Mutating a nanobody against a lamprey kinase

The nanobody covers a largely helical patch of dual specificity tyrosine-phosphorylation-regulated kinase 2-like from lampreys (Petromyzontidae). Leucines and tyrosines offer hydrophobic surface here, exposed backbone offers hydrogen bonds, and charged side chains lie alongside.

The target sequence, which may be one domain of the protein: MAKELQGRASDERYGVIRVLDTFQFRGHNCLVVELLKRSLKDVVRKGSAGRIYPRRLREYTGAILDFLLYAKGRGVVHADIKPDNILLTADGKVRVNDFGCSFYLKYKTQTVGGTLPYMAPELLLGYRVTCAVDMWALGCTVAELATGKVLFNSQTYKDHLHRCIEMGSETPDDA

The starting binder: DVQLQASGGGSVQAGGSLRLSCVASQNIDDFANMGWYRQVPGSQRERVALIFDHRSAYAGSVEGRFTISRDNAKNSIYLQMNNLKPEDSAVYYCRAVDPRSYWGQGTQVTVSS

Nothing here is measured in a lab; every structure and outcome is a computed prediction. Residues are numbered sequentially along each chain, not by an antibody scheme.

All three of the binder's recognition loops, CDR1, CDR2 and CDR3, reach the target. Each candidate is made from the current lead, the best design so far, which at first is the starting binder.

If you make Phe31→Glu in CDR1 and Pro99→Gly in CDR3, predicted binding goes down. In the lead, Phe31 only grazes the target's Lys158, whereas Pro99 rests against its Met119, Leu123 and Tyr157. Glycine gives up both the ring's surface and its stiffness, a plausible cost. The candidate has no reliably predicted placement, so its new contacts are unknown, and it is set aside.

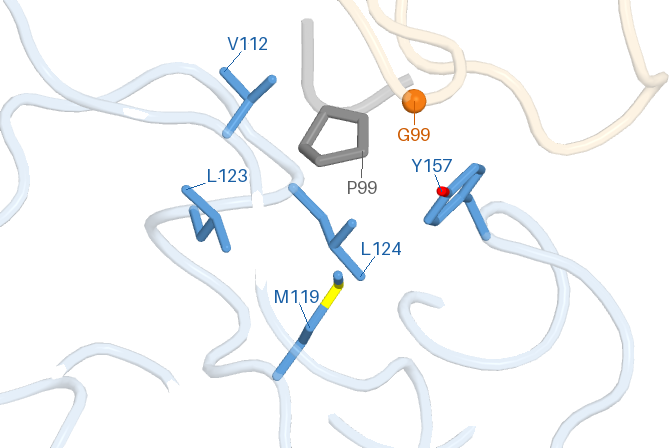
Pro99→Gly is overlaid on the lead's pose near target Met119, Leu123 and Tyr157, with the old side chain gray, the new one orange and target residues blue. Each close-up shows one of several predicted models, with close polar atoms joined by dashes; the text counts only contacts that most of the models share.

The predicted change in binding for Phe31→Met with Asp53→Gln is a decrease. Asp53, in CDR2, touches and hydrogen-bonds to the target's His162. Glutamine can form hydrogen bonds too, but it is longer and uncharged and may fit less well. No dependable complex emerges to check this, and the lead stays.

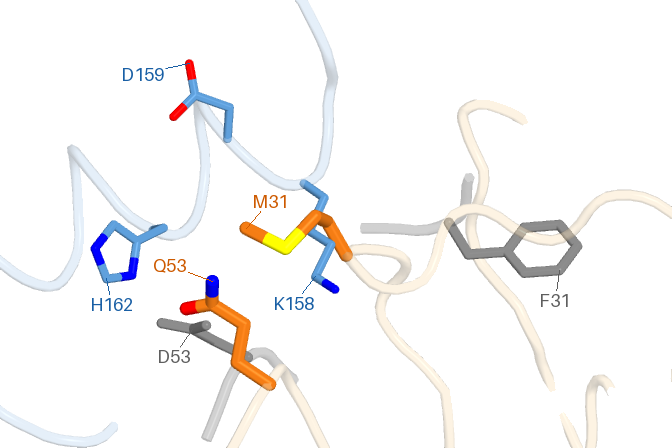
Asp53→Gln and Phe31→Met are overlaid on the lead's pose beside target Lys158, Asp159 and His162.

Computed against the current lead, Arg95→Glu with Asp98→Tyr is negative for binding. In the lead's CDR3, Arg95 hydrogen-bonds to the backbone of target Gly126, and Asp98 lies against target Tyr157. Glutamate cannot replace arginine as a hydrogen-bond donor, which may help explain why this candidate finds no clear position.

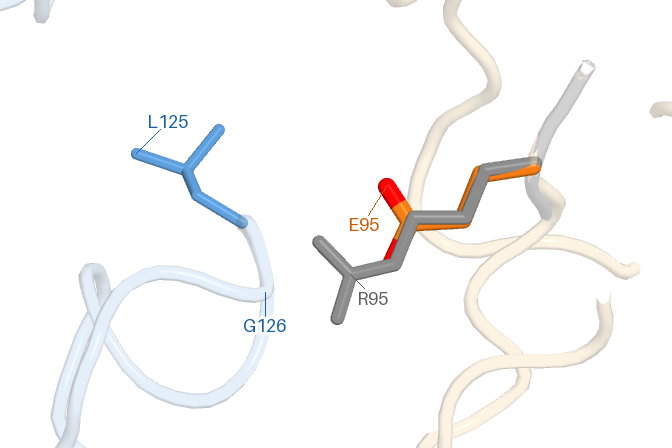
Arg95→Glu is overlaid on the lead's pose next to target Leu125 and Gly126.

Under Leu50→Phe and Arg55→Pro, both in CDR2, predicted affinity moves downward. Leu50 normally meets the target's Tyr127, and Arg55 its Ile165. A larger ring could crowd the first contact, while proline could bend the loop and remove the second. The modelled complex is too uncertain to tell.

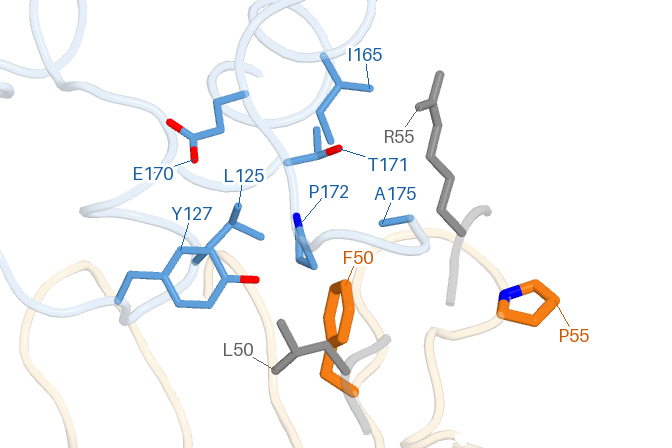
Leu50→Phe and Arg55→Pro appear with target Leu125, Tyr127 and Ile165.

The prediction for Ala57→Val with Arg95→Pro places it below the current lead. Ala57 in CDR2 barely reaches target Thr171, so it has little contact to lose. Proline at 95, like glutamate, cannot donate the hydrogen bond to target Gly126, and it also constrains the binder's backbone. Again no convincing placement results.

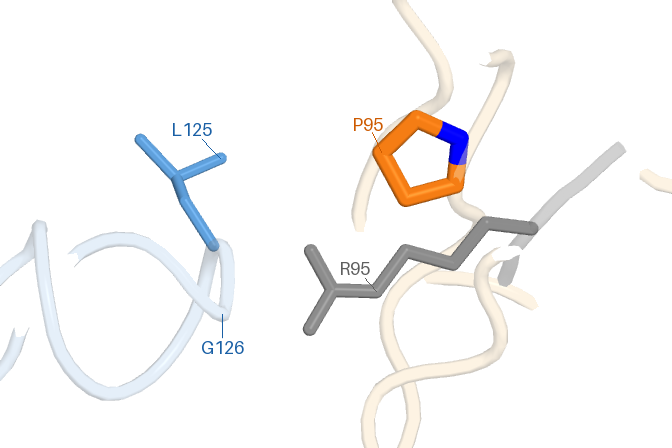
Arg95→Pro is shown beside target Leu125 and Gly126.

If you make Phe52→Leu in CDR2 and Val97→Ala in CDR3, modelled binding falls. Phe52 sits against the target's Leu125 and Leu161, and Val97 against its Leu124 and Gly126. Both replacements remain hydrophobic but are smaller, so they may bury less of this leucine patch, although their contacts cannot be established.

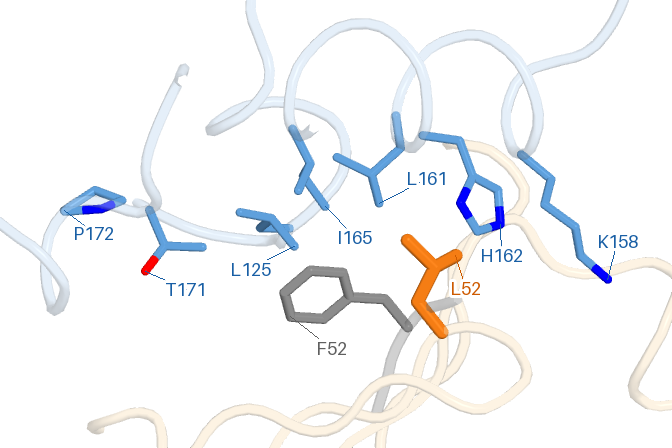
Phe52→Leu is shown among target Leu125, Leu161 and Ile165.

For Phe52→Asn with Ser56→Ala, the expected change in binding is a decrease. Ser56 in CDR2 has no consistent partner on the target, so suspicion falls on position 52, where a small polar amide would cover the target's leucines poorly. This remains an inference, since the candidate has no trustworthy bound structure.

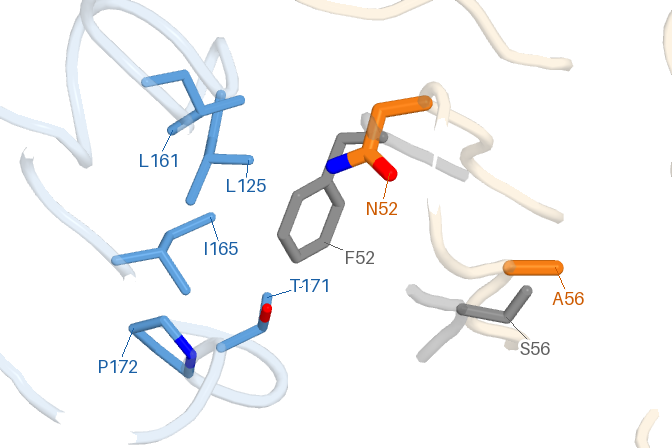
Phe52→Asn and Ser56→Ala appear with target Leu125, Leu161 and Ile165.

Compared with the current lead, Asp53→Leu with Arg55→Trp is computed to be unfavorable for binding. Leucine cannot keep the hydrogen bond to target His162, and tryptophan puts a rigid ring where flexible arginine lies along target Ile165. The added hydrophobic surface yields no well-defined complex.

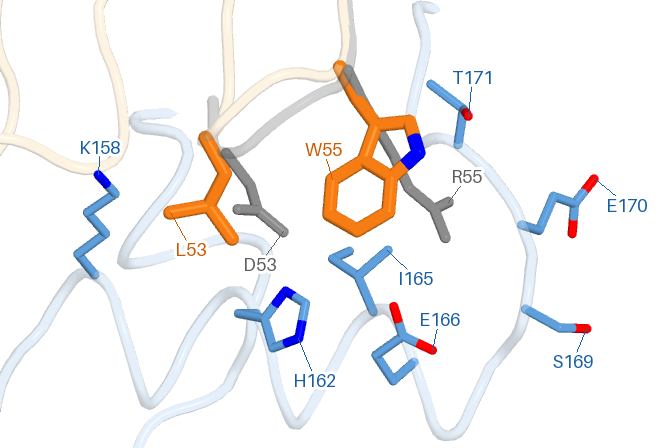
Arg55→Trp and Asp53→Leu are overlaid on the lead's pose near target His162, Ile165 and Glu166.

Under Ala32→Phe and Asp98→Phe, modelled affinity drops. Ala32 in CDR1 already reaches the target's Leu124 and Tyr157 with just a methyl group, and Asp98 touches the same tyrosine. Two new rings may be more than this space can hold, though the candidate's position is unresolved.

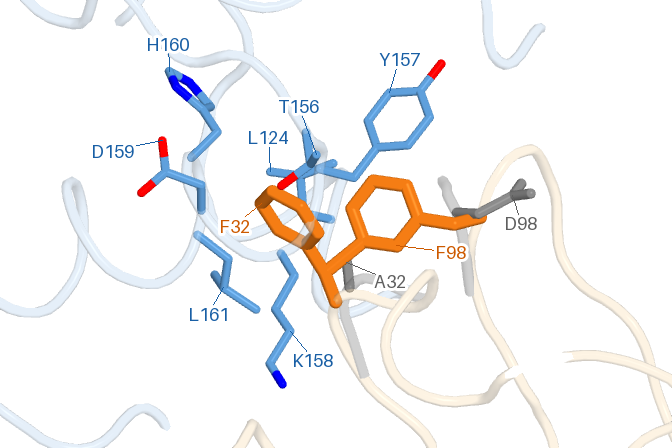
Ala32→Phe and Asp98→Phe are overlaid on the lead's pose around target Leu124, Tyr157 and Leu161.

The prediction puts Phe52→His, Asp98→Asn and Pro99→Gly together below the current lead. Histidine brings polarity to the contact with target Leu125 and Leu161, while the CDR3 mutations alter two residues that lean on target Tyr157. With both areas changed and no secure placement, the loss cannot be assigned to one mutation.

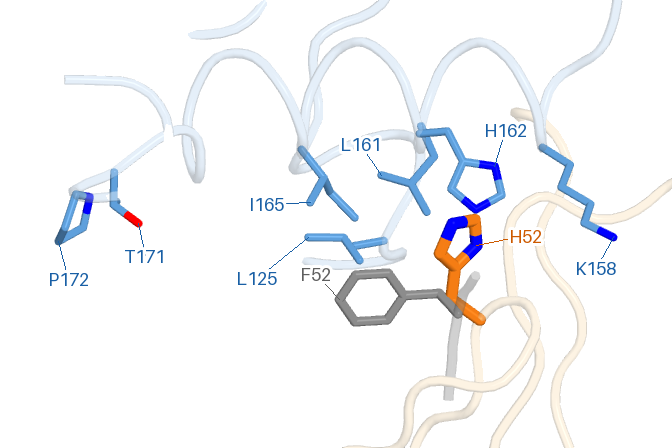
Phe52→His is shown with target Leu125, Leu161 and His162.

If you make Phe52→Ile and Asp53→Thr, predicted binding stays about the same. Ile52 keeps target Leu161 and exchanges Leu125 for Ile165 and Pro172. Thr53 touches target Lys158 instead of bonding to His162. Elsewhere, binder Ala57 gains target Pro172, and binder Asn33 stops resting on target Leu125. Gains seem to balance losses, so neither original side chain appears indispensable, but the lead is unchanged.

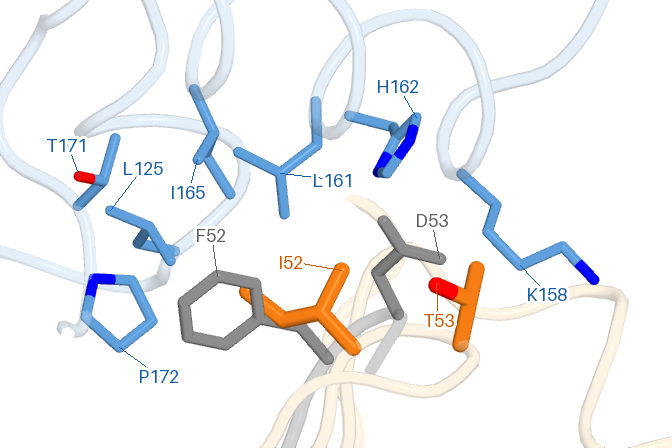
Phe52→Ile and Asp53→Thr appear with target Lys158, Leu161, Ile165 and Pro172.

The computed effect of Asn33→Leu with Val97→Ala is a decrease in binding. Asn33 in CDR1 hydrogen-bonds to the backbone of target Leu124 and Leu125, which a leucine side chain cannot do, and alanine at 97 offers Leu124 less surface. The candidate's placement is uncertain, but even a hydrophobic patch has backbone groups that are costly to bury without a partner.

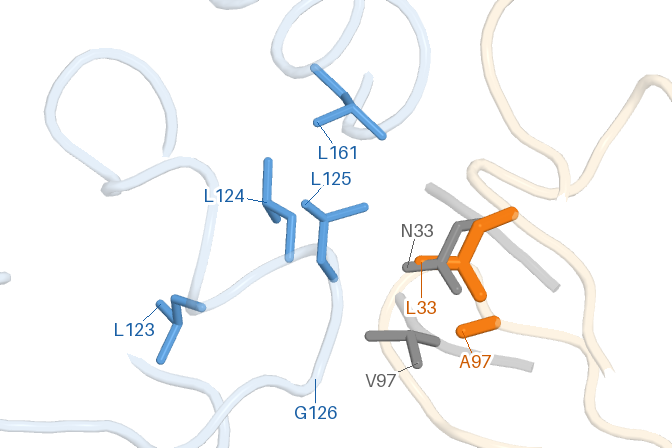
Asn33→Leu and Val97→Ala are shown by target Leu124, Leu125 and Gly126.

Computed against the current lead, the combination of Asp29→Ile, Arg55→Phe and Arg100→Ser is negative for binding. Asp29 in CDR1 forms a salt bridge with target Lys158, Arg55 touches target Ile165, and Arg100 in CDR3 touches target Val112. Losing the charge pair is one plausible cause, but there is no reliable complex in which to examine it.

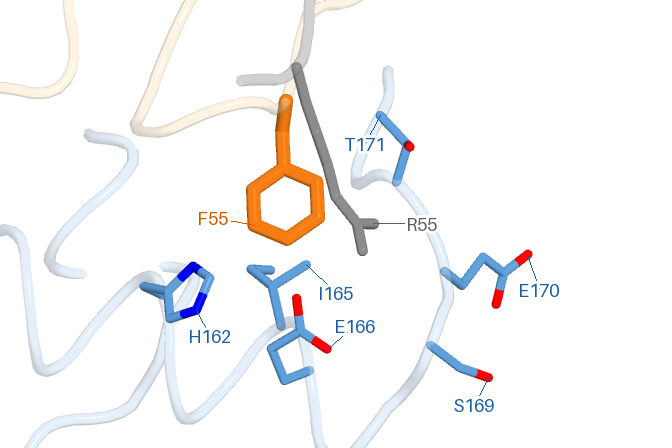
Arg55→Phe is overlaid on the lead's pose near target His162, Ile165 and Glu166.

Under Leu50→Arg and Asp53→Gln, expected affinity moves downward. Arginine brings a charge to the hydrophobic contact with target Tyr127, and glutamine again changes the partner of target His162. Either could be why the binder no longer settles clearly on the site.

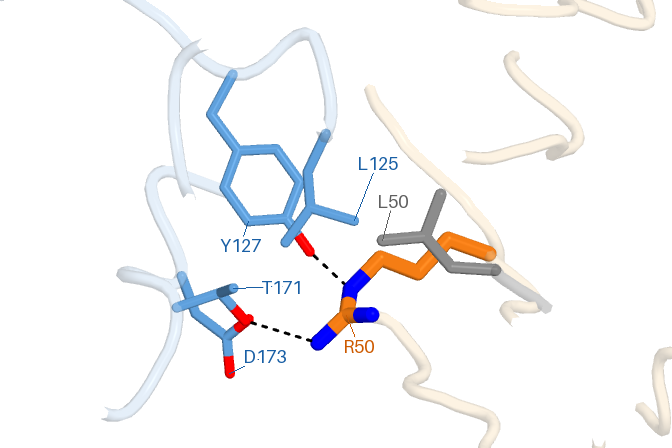
Leu50→Arg is shown with target Leu125, Tyr127 and Asp173.

Modelling Ala59→Pro with Asp98→Phe places the candidate below the current lead, which is still the starting binder. Ala59 in CDR2 only brushes target Asp174, though proline could distort the binder itself. New contacts cannot be read with confidence, but an aromatic residue at 98, the position beside target Tyr157, once more accompanies a loss.

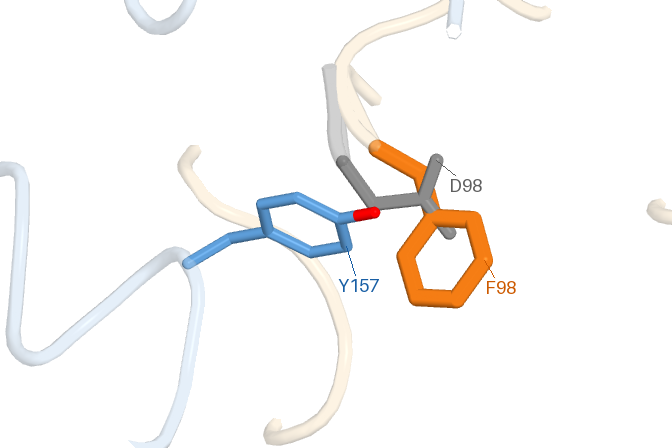
Asp98→Phe is shown beside target Tyr157.

If you make Asp53→Glu and Val97→Ile, predicted binding goes up. Each side chain grows by one carbon. Glu53 loses the hydrogen bond to target His162 but still touches it, and reaches target Lys158 to form a salt bridge. Ile97 stays on target Leu124 while leaving Gly126, and binder Asn33 no longer rests on target Leu125. The new charge pair or a fuller fit against Leu124 could explain the gain. Both mutations pass into the new lead.

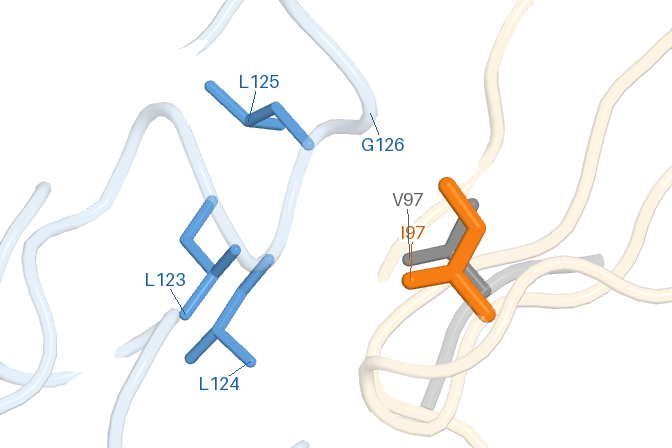
Val97→Ile is shown against target Leu123, Leu124, Leu125 and Gly126.

For Asn33→Ser, Glu53→Asp and Ser101→Tyr together, the predicted change in binding is an increase. Ser33 keeps the hydrogen bond to the backbone of target Leu124 and restores contact with Leu125. Ser101 in CDR3 has no stable partner, whereas Tyr101 reaches the target's Gln110 and Gly126. Returning to Asp53 trades the Lys158 salt bridge for the His162 hydrogen bond and leaves a negative charge near target Glu166.

Other binder residues adjust. Asp29 gains a backbone hydrogen bond with target Lys158, Phe52 reaches target Ile165, Arg95 bonds to the backbone of target Leu125, and Arg70 is no longer close to the like-charged Lys158. The tyrosine's wider coverage is an attractive explanation, but it is not tested alone. This candidate becomes the current lead.

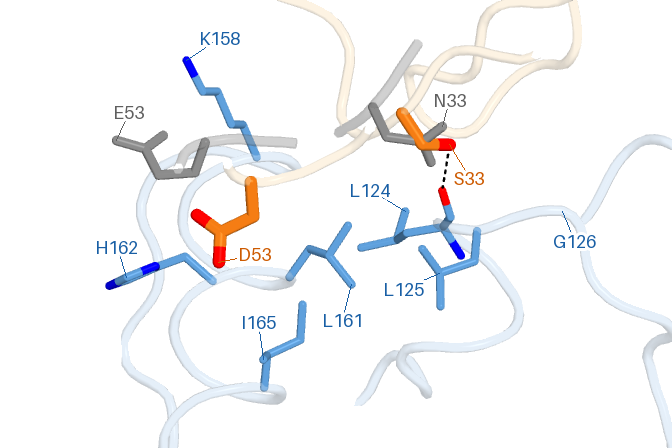
Asn33→Ser and Glu53→Asp appear with target Leu124, Leu125, Lys158 and His162.

Under Asp98→Gly and Arg100→Ser, predicted affinity moves upward. In the current lead, Asp98 only skims target Tyr157 and Arg100 has no lasting contact. Their replacements do little directly: both graze target Val112, and Gly98 also grazes Tyr157. Elsewhere, binder Ala32 gains target Leu161, binder Asp53 gains target Ile165, and binder Tyr101 gains target Val112, while Asp29 loses its backbone hydrogen bond. Trimming two underused charged side chains may let their neighbors settle closer. Both mutations are kept.

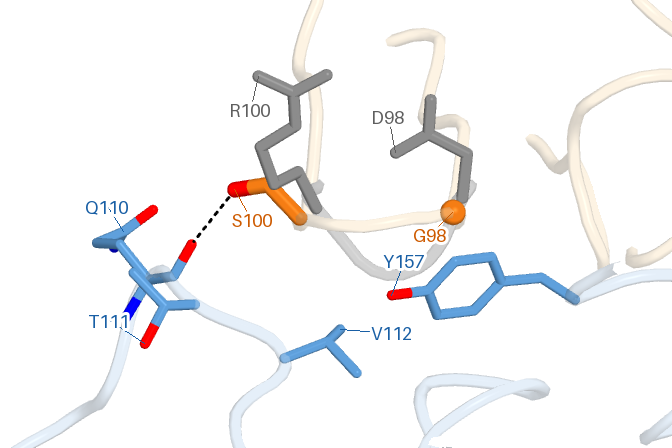
Asp98→Gly and Arg100→Ser are shown near target Gln110, Val112 and Tyr157.

This candidate is the best design overall, differing from the start by Asn33→Ser, Val97→Ile, Asp98→Gly, Arg100→Ser and Ser101→Tyr. It is predicted to bind far better than the starting binder, with moderate confidence in its modelled interface.

Its sequence is: DVQLQASGGGSVQAGGSLRLSCVASQNIDDFASMGWYRQVPGSQRERVALIFDHRSAYAGSVEGRFTISRDNAKNSIYLQMNNLKPEDSAVYYCRAIGPSYYWGQGTQVTVSS

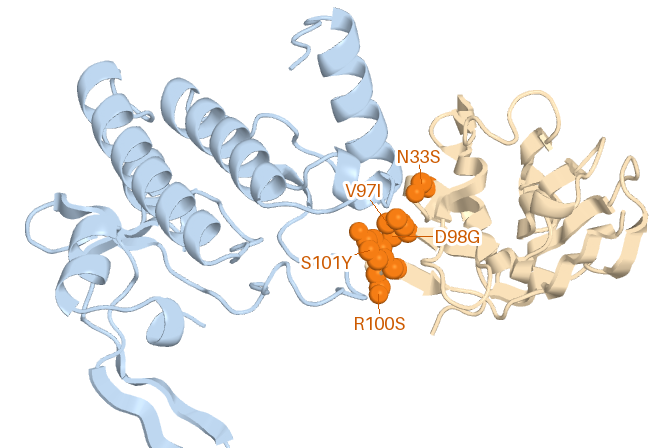
The whole final complex shows the target in pale blue and the binder in pale orange, with side chains that differ from the start as orange spheres.

The predictions favor a binder that covers the target's Leu124, Leu125 and Leu161 with well-sized hydrophobic side chains: small Ala32, aliphatic Leu50 and Ile97, and Phe52, where isoleucine is tolerated alongside Thr53. Beside these, binder Pro99 rests on target Tyr157, Leu50 and framework Arg47 meet target Tyr127, and Tyr101 extends the interface to target Gln110 and Val112.

They also favor polar partners for the target's backbone, with binder Ser33 bonding to Leu124, Arg95 to Leu125 and Tyr101 to Leu123. Along the neighboring target helix, binder Asp29 pairs with Lys158 and binder Arg55 with Glu166. Position 53 is acidic in every lead, ending as an aspartate bonded to target His162, while small, uncharged residues suit 98 and 100.

The predictions disfavor candidates with aromatic rings at 32 or 98, polar residues at 52, alanine at 97, glycine at 99, or leucine in place of the hydrogen-bonding residues at 33 and 53. The replacements tried for Asp29, Leu50, Arg55 and Arg95 also accompany losses. Because every mutation comes with at least one other, these preferences describe combinations more securely than single residues.